Scientist: The target is an NAD(P)H-dependent FMN reductase from Sphingomonadaceae, or possibly one domain of it: MATTIGIIAGSAREGSLNVRLAELIAERLAQGGKAVWQASHADLDLPIFHGDLERTVFPAAALALKQRIAACDALVLVSPEYNSSVAPLLKNALDWASRSTGDEMALAVSAFRGKPVLLASATPGPGAGIRVLGHLRQIVQALQMLALPIELRVGNALAVFGGDVPDALTGQIALACDSLVDLAERLRP

The starting binder is a nanobody: QVQLVESGGGLVQAGGSLRLSCAASRRTSSIRFMAWFRQAPGKEREFVAKIYWKDGSTTYGDSVKGRFTISRDKGKNTVYLQMDSLKPEDTAVYYCAALVATVTDGIRRYNLYWGQGTQVTVSS

Computed backbone of the complex, before any changes:
Amino acid sequence: MATTIGIIAGSAREGSLNVRLAELIAERLAQGGKAVWQASHADLDLPIFHGDLERTVFPAAALALKQRIAACDALVLVSPEYNSSVAPLLKNALDWASRSTGDEMALAVSAFRGKPVLLASATPGPGAGIRVLGHLRQIVQALQMLALPIELRVGNALAVFGGDVPDALTGQIALACDSLVDLAERLRP
Amino acid sequence: QVQLVESGGGLVQAGGSLRLSCAASRRTSSIRFMAWFRQAPGKEREFVAKIYWKDGSTTYGDSVKGRFTISRDKGKNTVYLQMDSLKPEDTAVYYCAALVATVTDGIRRYNLYWGQGTQVTVSS
């Protein structure tokens, strides 16, 4: 059975640099023979997390996302940098998907615990998402994930994605994807 | 499910040219890109060229840059590989591939489909 990789990009807007980066990652993984899914804007269009909603009507879309994350062998999380931090769309999706459901113990983080993750960001300026990826690394640590030491950081992304993708970036994507897949496959039973 | 049928392979002398074609059997609005790969005996499959279906942008492997040109005809659901200045090292089975992205229940899924391959032999 093919290794399954899930991709969640924290931007839904048309023309998003981070959606483009997520697509390049997905294409490389699929080219390598992996089963790949990417969460759509609709999957991430969840109400803002709060405890009252969690207790009364847990959104079906949040449960579906959690189940999809639980079922895959590894994740890729792609975030723009908003105010030096993680995009609210991505953060909210993680907040919902991390909640305990059914008979799970509190703080089980069952969909995330022990799952390999690749972190990525694209920015229009030269910052390349170094700040957002630092924050995201702390988040996935709290979710008890196995974050790769390698990250994908794409600065000046309007120019980088405005023509043919540079060979250097293609090589970086291949290395990151191969590393993620290698870890995920070593951990499969 | 997408079926890919390659044609245009054959025997050609070094320095010559060939044009490969690959037709997709279904209408392919879900195609992200089509690509060519090749595999010589005893070697791993090697990327040759890729063309994104929507905007036509292209990427080439280092060993073929400047000699090969990938193009597409969206109306015929067909990708082409024009191979010029052929060398004996280009001898291989050439495979067409298509990356298809479909959305089901709000999830985008990616699948890579392969053709059967067509033999290209370059003699001195």

Numbering runs sequentially along each chain, not by an antibody scheme. What does the site look like?

Colleague: The structures and binding changes here are all computed, with nothing measured in a lab. On a target helix, Glu23 and Glu27 form salt bridges with binder Arg32. Binder Phe33, Tyr52 and Leu99 gather around target Glu27, while binder Phe37 and Leu112 rest on target Gln31. In CDR3, Gly106, Arg108 and Tyr110 pair backbone to backbone with target Ser40, Gln38 and Val36, along a strand and its adjoining loop. Binder Ile107 lies against target Trp37, Asp43 and Arg68.

Scientist: With tyrosine in place of Phe33 and leucine in place of Asp105, how does the binder compare with the start?

Colleague: It is predicted to bind far worse. Phe33 in CDR1 leans on target Glu27, and Asp105 in CDR3 only grazes target Asp43 and Arg68. The variant cannot be placed reliably, so there are no new contacts to show whether the added hydroxyl or the lost charge matters.

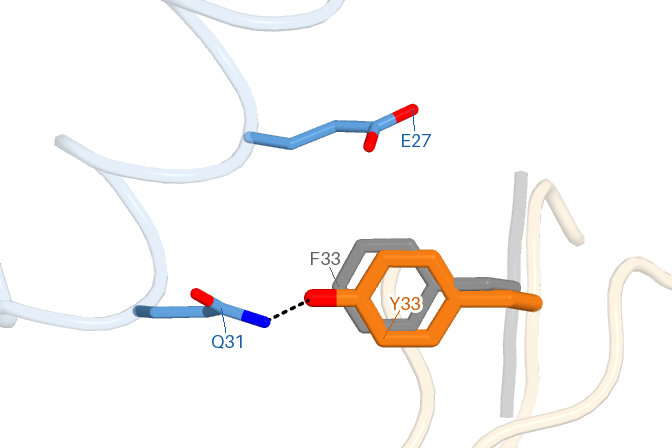
Tyrosine in place of Phe33 near target Glu27 and Gln31, with the old side chain gray, the new one orange and target residues blue. The close-ups each come from a single predicted structure, whose polar contacts are dashed; only those that persist from model to model count as bonds in the text.

Scientist: True or false: glycine in place of Ser57 with valine in place of Gly106 would favor binding over the start.

Colleague: False; the predicted loss is large, and the binding arrangement becomes uncertain. Ser57 in CDR2 hardly reaches target Asp164, whereas Gly106 bonds through its backbone to target Ser40. A branched valine may disturb that close approach, though this step does not separate the substitutions.

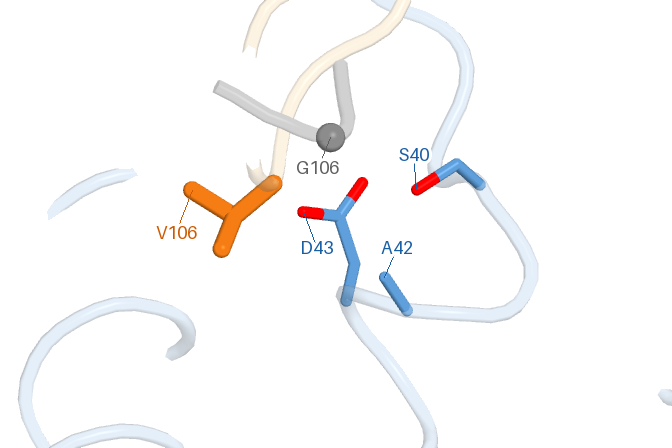
Valine in place of Gly106, with target Ser40, Ala42 and Asp43.

Scientist: Should I prioritize glycine in place of both Ser57 and Leu99?

Colleague: No, expected binding falls sharply. Glycine removes the CDR3 side chain that Leu99 lays against target Glu27, and may loosen both loops. With no dependable model of the complex, either substitution could be responsible.

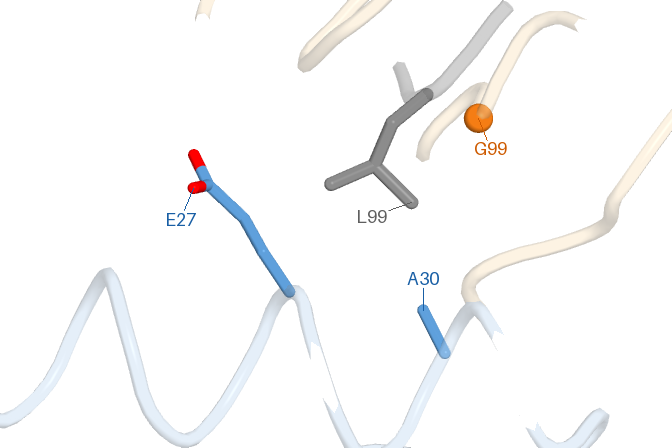
Glycine in place of Leu99, with target Glu27 and Ala30.

Scientist: Would phenylalanine in place of Thr58, with glutamine in place of Leu112, outcompete the start?

Colleague: No, it is predicted to lose badly. Thr58 in CDR2 just brushes target Asp164, while Leu112 in CDR3 sits against target Gln31. A polar amide may serve that contact poorly, but the variant has no trustworthy placement, and the bulky phenylalanine could also contribute.

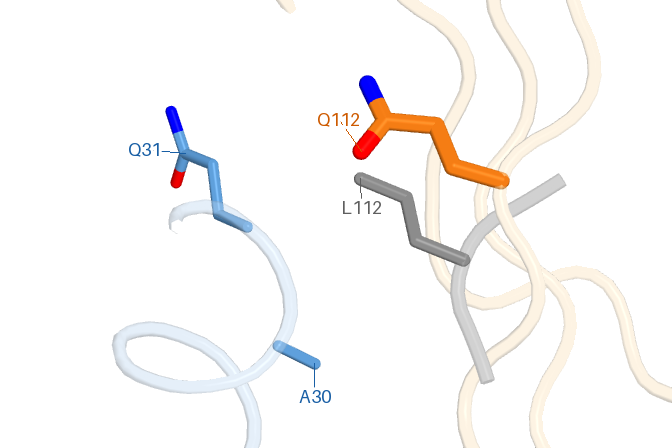
Glutamine in place of Leu112, with target Ala30 and Gln31.

Scientist: How does the binder compare with the start after glutamate in place of Arg109 and methionine in place of Leu112?

Colleague: It is predicted to bind better, so both carry forward in the best design so far. Arg109 in CDR3 puts a positive charge beside target Arg68. Glutamate reverses that charge, though it only lightly touches target Val36, Trp37 and Arg68, and methionine keeps the contact with target Gln31. Relief of repulsion is plausible, but neither substitution is isolated.

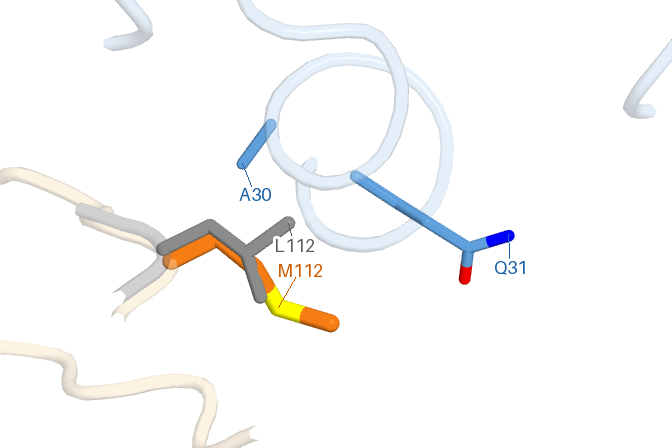
Methionine in place of Leu112, with target Ala30 and Gln31.

Scientist: True or false: glutamine in place of the new Met112 would favor binding.

Colleague: False; it strongly disfavors predicted binding, and methionine stays. Met112 rests on target Gln31, while the glutamine variant finds no convincing fit. The two side chains are similar in length, which suggests that this position needs nonpolar character, even against a polar residue.

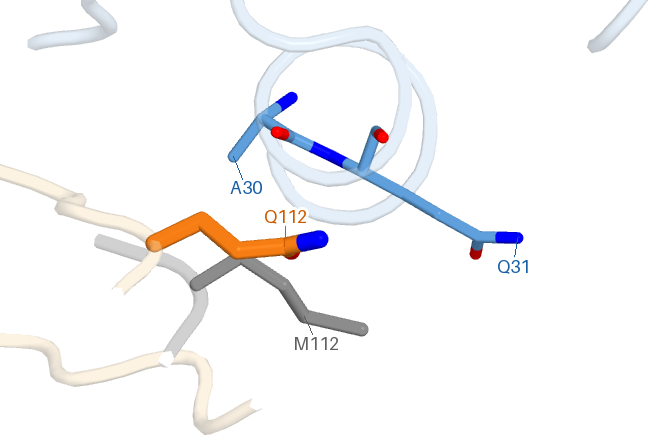
Glutamine in place of Met112, with target Ala30 and Gln31.

Scientist: Should I prioritize phenylalanine in place of Ile107?

Colleague: Yes, predicted binding rises, and the substitution is kept. The ring retains isoleucine's contacts with target Trp37, Asp43 and Arg68 and also reaches target Ala39 and Leu65. A broad aromatic side chain probably fills this partly hydrophobic patch more completely.

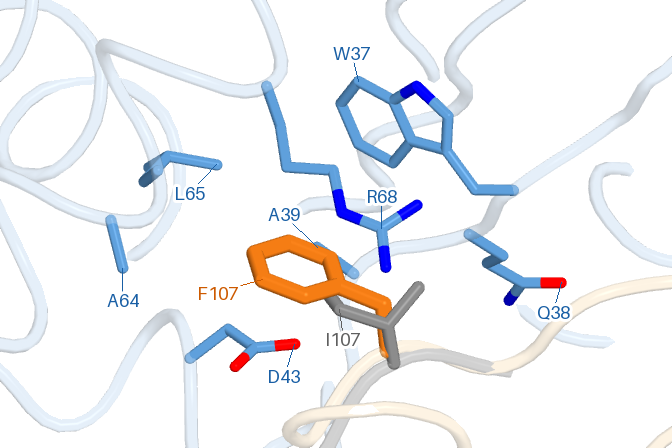
Phenylalanine in place of Ile107, with target Trp37, Ala39, Asp43, Leu65 and Arg68.

Scientist: Would tyrosine in place of Arg32, with tryptophan in place of Tyr110, outcompete the best design so far?

Colleague: Yes, the prediction suggests it would, and both carry forward. Arg32 in CDR1 bridges to target Glu23 and Glu27 but also sits near the positive target Arg20. Tyrosine avoids that like charge, hydrogen bonding to Glu23 and lying against Glu27.

Trp110 preserves the old packing against target Ala26 and Val36 and the bonds to target Val36 and Gln38, while its larger ring spreads onto target Glu23 and Gln38. Binder Arg108 also settles against Gln38. Broader packing may outweigh the lost salt bridges, but the gain belongs to the pair.

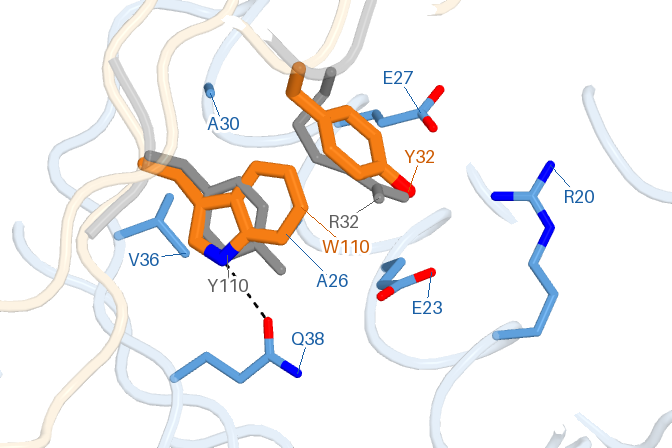
Tryptophan in place of Tyr110 and tyrosine in place of Arg32, with target Arg20, Glu23, Ala26, Glu27, Val36 and Gln38.

Scientist: Following arginine in place of Tyr52 and aspartate in place of Thr104, how does the binder compare?

Colleague: Modelled binding is worse than for the best design so far, so neither is kept. Tyr52 in CDR2 hydrogen bonds to target Glu27 and rests against it. Arginine gives that up and approaches the like charge of target Arg20, and binder Tyr32 also loses its packing against Glu27. In CDR3, Asp104 keeps the backbone bond to target Arg68 and adds a salt bridge, apparently too little to compensate.

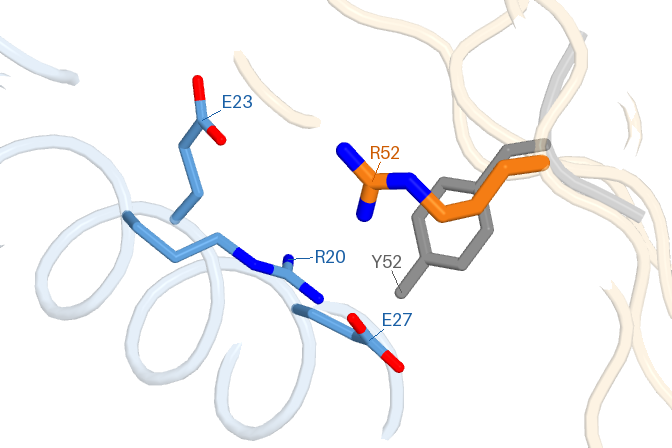
Arginine in place of Tyr52, with target Arg20, Glu23 and Glu27.

Scientist: True or false: proline in place of Gly106 with serine in place of Asn111 would favor binding.

Colleague: False; computed binding is far worse. Proline touches target Asp43 and Leu44 but loses glycine's backbone bond to target Ser40. Binder Asp105 ends up near the like-charged Asp43, binder Phe107 loses contact with that residue, and binder Arg108 loses its salt bridge to target Glu23. The rigid proline may be reshaping CDR3. Neither residue at binder position 111 has a steady target contact.

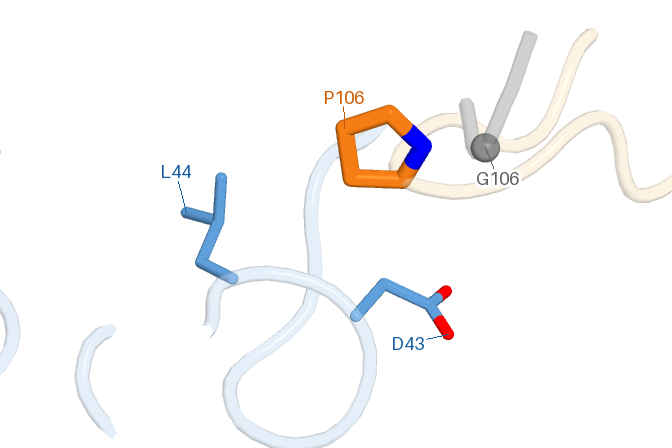
Proline in place of Gly106, with target Asp43 and Leu44.

Scientist: Should I prioritize asparagine in place of Phe33 with serine in place of Lys54?

Colleague: There is no particular reason to; predicted binding is about unchanged, and neither is adopted. Asn33 trades packing against target Glu27 for a hydrogen bond to it, while binder Tyr32 and Tyr52 lose their contacts with that glutamate. These changes may offset each other. Position 54 in CDR2 has no lasting contact before or after.

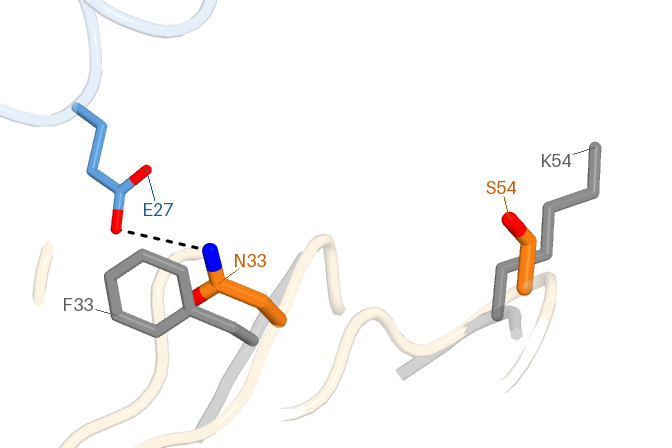
Asparagine in place of Phe33 and serine in place of Lys54, with target Glu27.

Scientist: Would glutamine in place of Arg108, with isoleucine in place of Met112, outcompete the best design so far?

Colleague: No, it is expected to lose by a wide margin. Gln108 keeps the backbone pairing with target Gln38 but loses arginine's packing there and its salt bridge to target Glu23. Ile112 still meets target Gln31 and adds target Ala30. The lost charge is a reasonable suspect, though isoleucine's branching could also matter.

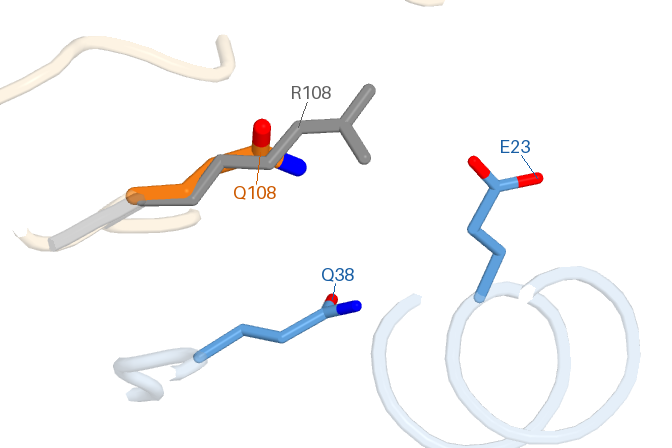
Glutamine in place of Arg108, with target Glu23 and Gln38.

Scientist: How does serine in place of Asn111 compare on its own?

Colleague: It is predicted to bind comparably, and Asn111 stays. Neither side chain engages the target consistently. That points toward proline as the cause of the loss when the two were combined.

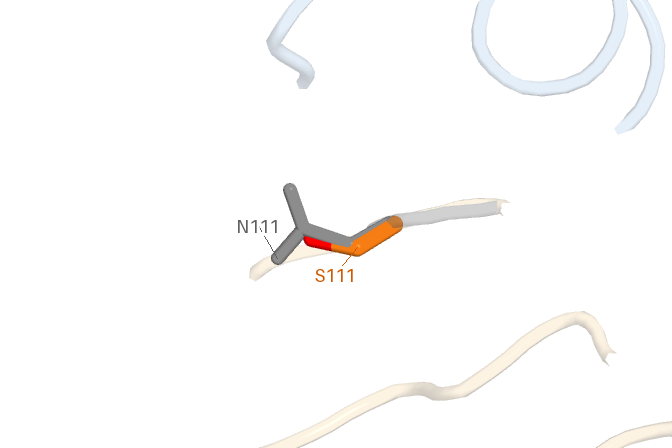
Serine in place of Asn111, with no target residue close enough to draw.

Scientist: True or false: proline in place of Gly106, alone, would favor binding.

Colleague: False; proline by itself produces a large predicted loss. It only skims target Asp43, the bond to target Ser40 disappears, and binder Phe107 again loses contact with Asp43. Proline lacks a backbone amide hydrogen and restricts the chain's angles. Since the valine variant also fares badly, glycine's small size and freedom may be the broader requirement.

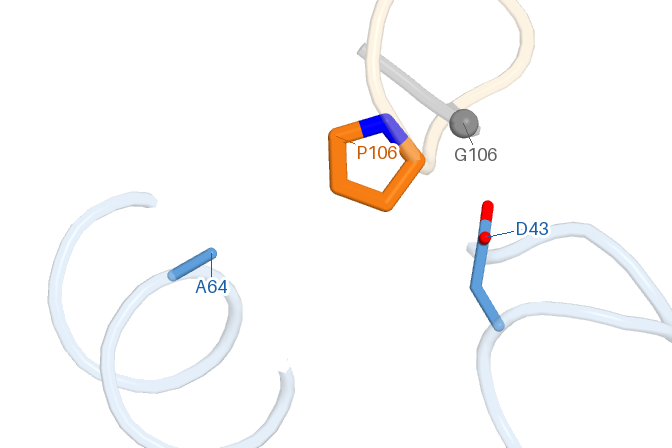
Proline in place of Gly106, with target Asp43 and Ala64.

Scientist: Should I prioritize asparagine in place of Phe33 by itself?

Colleague: Not particularly; expected binding stays level, and Phe33 remains. Asparagine again hydrogen bonds to target Glu27 as binder Tyr32 and Tyr52 let go of it, so that exchange does not need the substitution at position 54. There seems to be more than one adequate way to hold this glutamate.

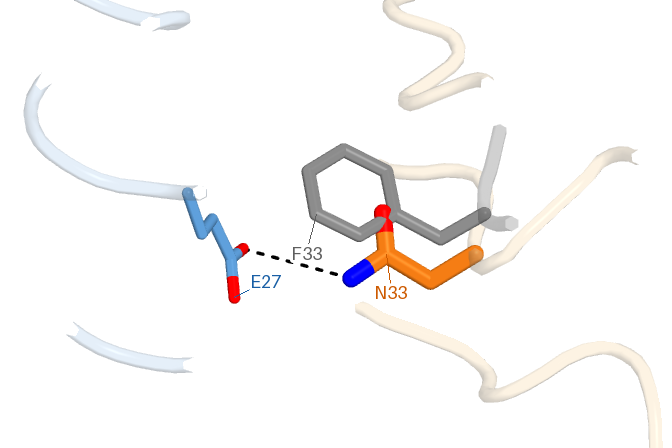
Asparagine in place of Phe33, with target Glu27.

Scientist: Would tryptophan in place of Tyr52, with threonine in place of Arg108, outcompete the best design so far?

Colleague: No, it is predicted to lose. Trp52 makes only glancing contact with target Arg20 and Glu27, without tyrosine's hydrogen bond, and binder Tyr32 slips off Glu27. Thr108 keeps the backbone pairing with target Gln38 but loses the packing there and the salt bridge to target Glu23. Both positions give up contacts, so either could explain the decline.

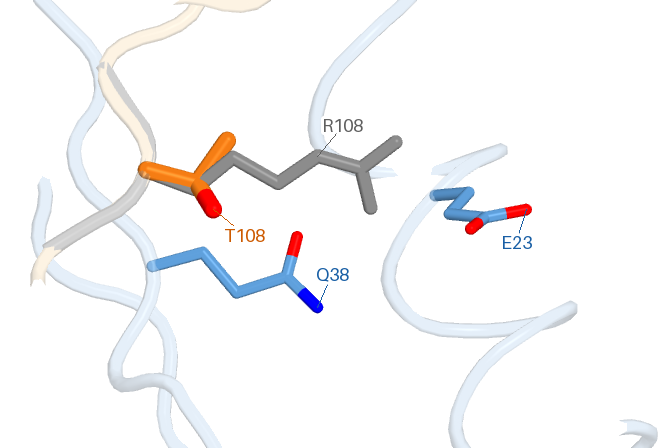
Threonine in place of Arg108, with target Glu23 and Gln38.

Scientist: With glutamate in place of Thr104, how does the binder compare?

Colleague: Computed binding is about the same, so threonine stays. Thr104 has a backbone hydrogen bond to target Arg68, whereas glutamate scarcely meets that arginine. The contacts do not explain why losing the bond costs so little.

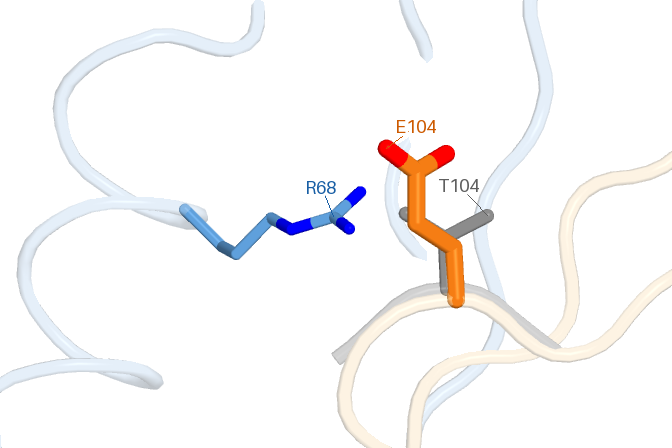
Glutamate in place of Thr104, with target Arg68.

Scientist: True or false: isoleucine in place of Gly106 with tyrosine in place of Phe107 would favor binding.

Colleague: False; predicted binding drops steeply. Ile106 lies against target Asp43 but loses the bond to target Ser40. Tyr107 retains most of the ring's packing and bonds to the backbone of target Leu65, but loses Asp43. Binder Phe33 also takes over from framework Phe37 against target Gln31. The result fits a need for glycine at 106 and leaves tyrosine's own effect unresolved.

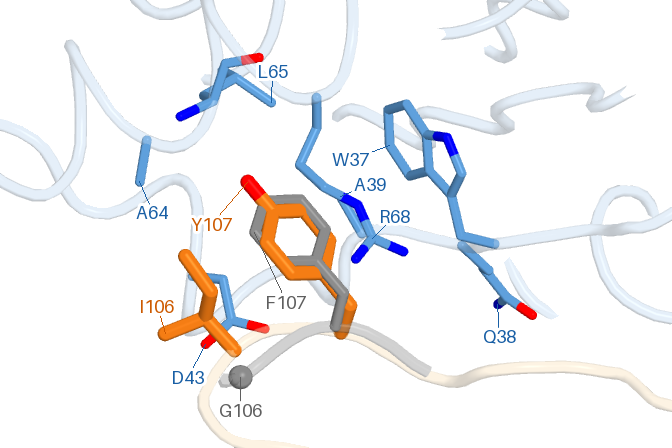
Tyrosine in place of Phe107 and isoleucine in place of Gly106, with target Trp37, Ala39, Asp43, Leu65 and Arg68.

Scientist: Which design is best overall?

Colleague: The one carrying Tyr32, Phe107, Glu109, Trp110 and Met112: QVQLVESGGGLVQAGGSLRLSCAASRRTSSIYFMAWFRQAPGKEREFVAKIYWKDGSTTYGDSVKGRFTISRDKGKNTVYLQMDSLKPEDTAVYYCAALVATVTDGFREWNMYWGQGTQVTVSS

It is predicted to bind far better than the start. Its confidently modelled interface includes salt bridges from binder Glu109 to target Arg68 and from binder Lys50 to target Glu27.

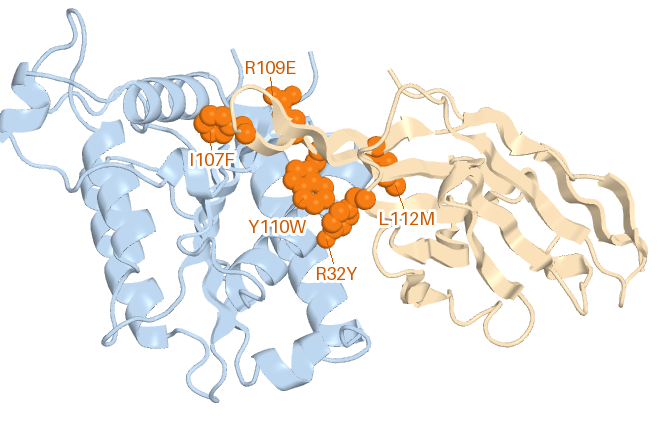
The whole final complex, with the target pale blue, the binder pale orange and side chains that differ from the start as orange spheres.

Scientist: So what does this target want from a binder?

Colleague: The predictions favor a CDR3 that pairs its backbone with target Val36 and Gln38, with glycine at 106 beside target Ser40, phenylalanine at 107 against target Trp37 and Leu65, and nonpolar methionine at 112 against target Gln31. Single substitutions support those three choices. Less directly, paired substitutions favor arginine at 108 facing target Glu23, glutamate at 109 facing target Arg68, tryptophan at 110 between helix and strand, and tyrosines at 32 and 52 around target Glu27.

Binder positions 33, 54, 104 and 111 tolerate some polar replacements. The predictions argue against proline at 106 and glutamine at 112 and, more tentatively, against branched residues at 106, stripping away Leu99 or the charge of Arg108, and placing positive side chains beside target Arg20 or Arg68.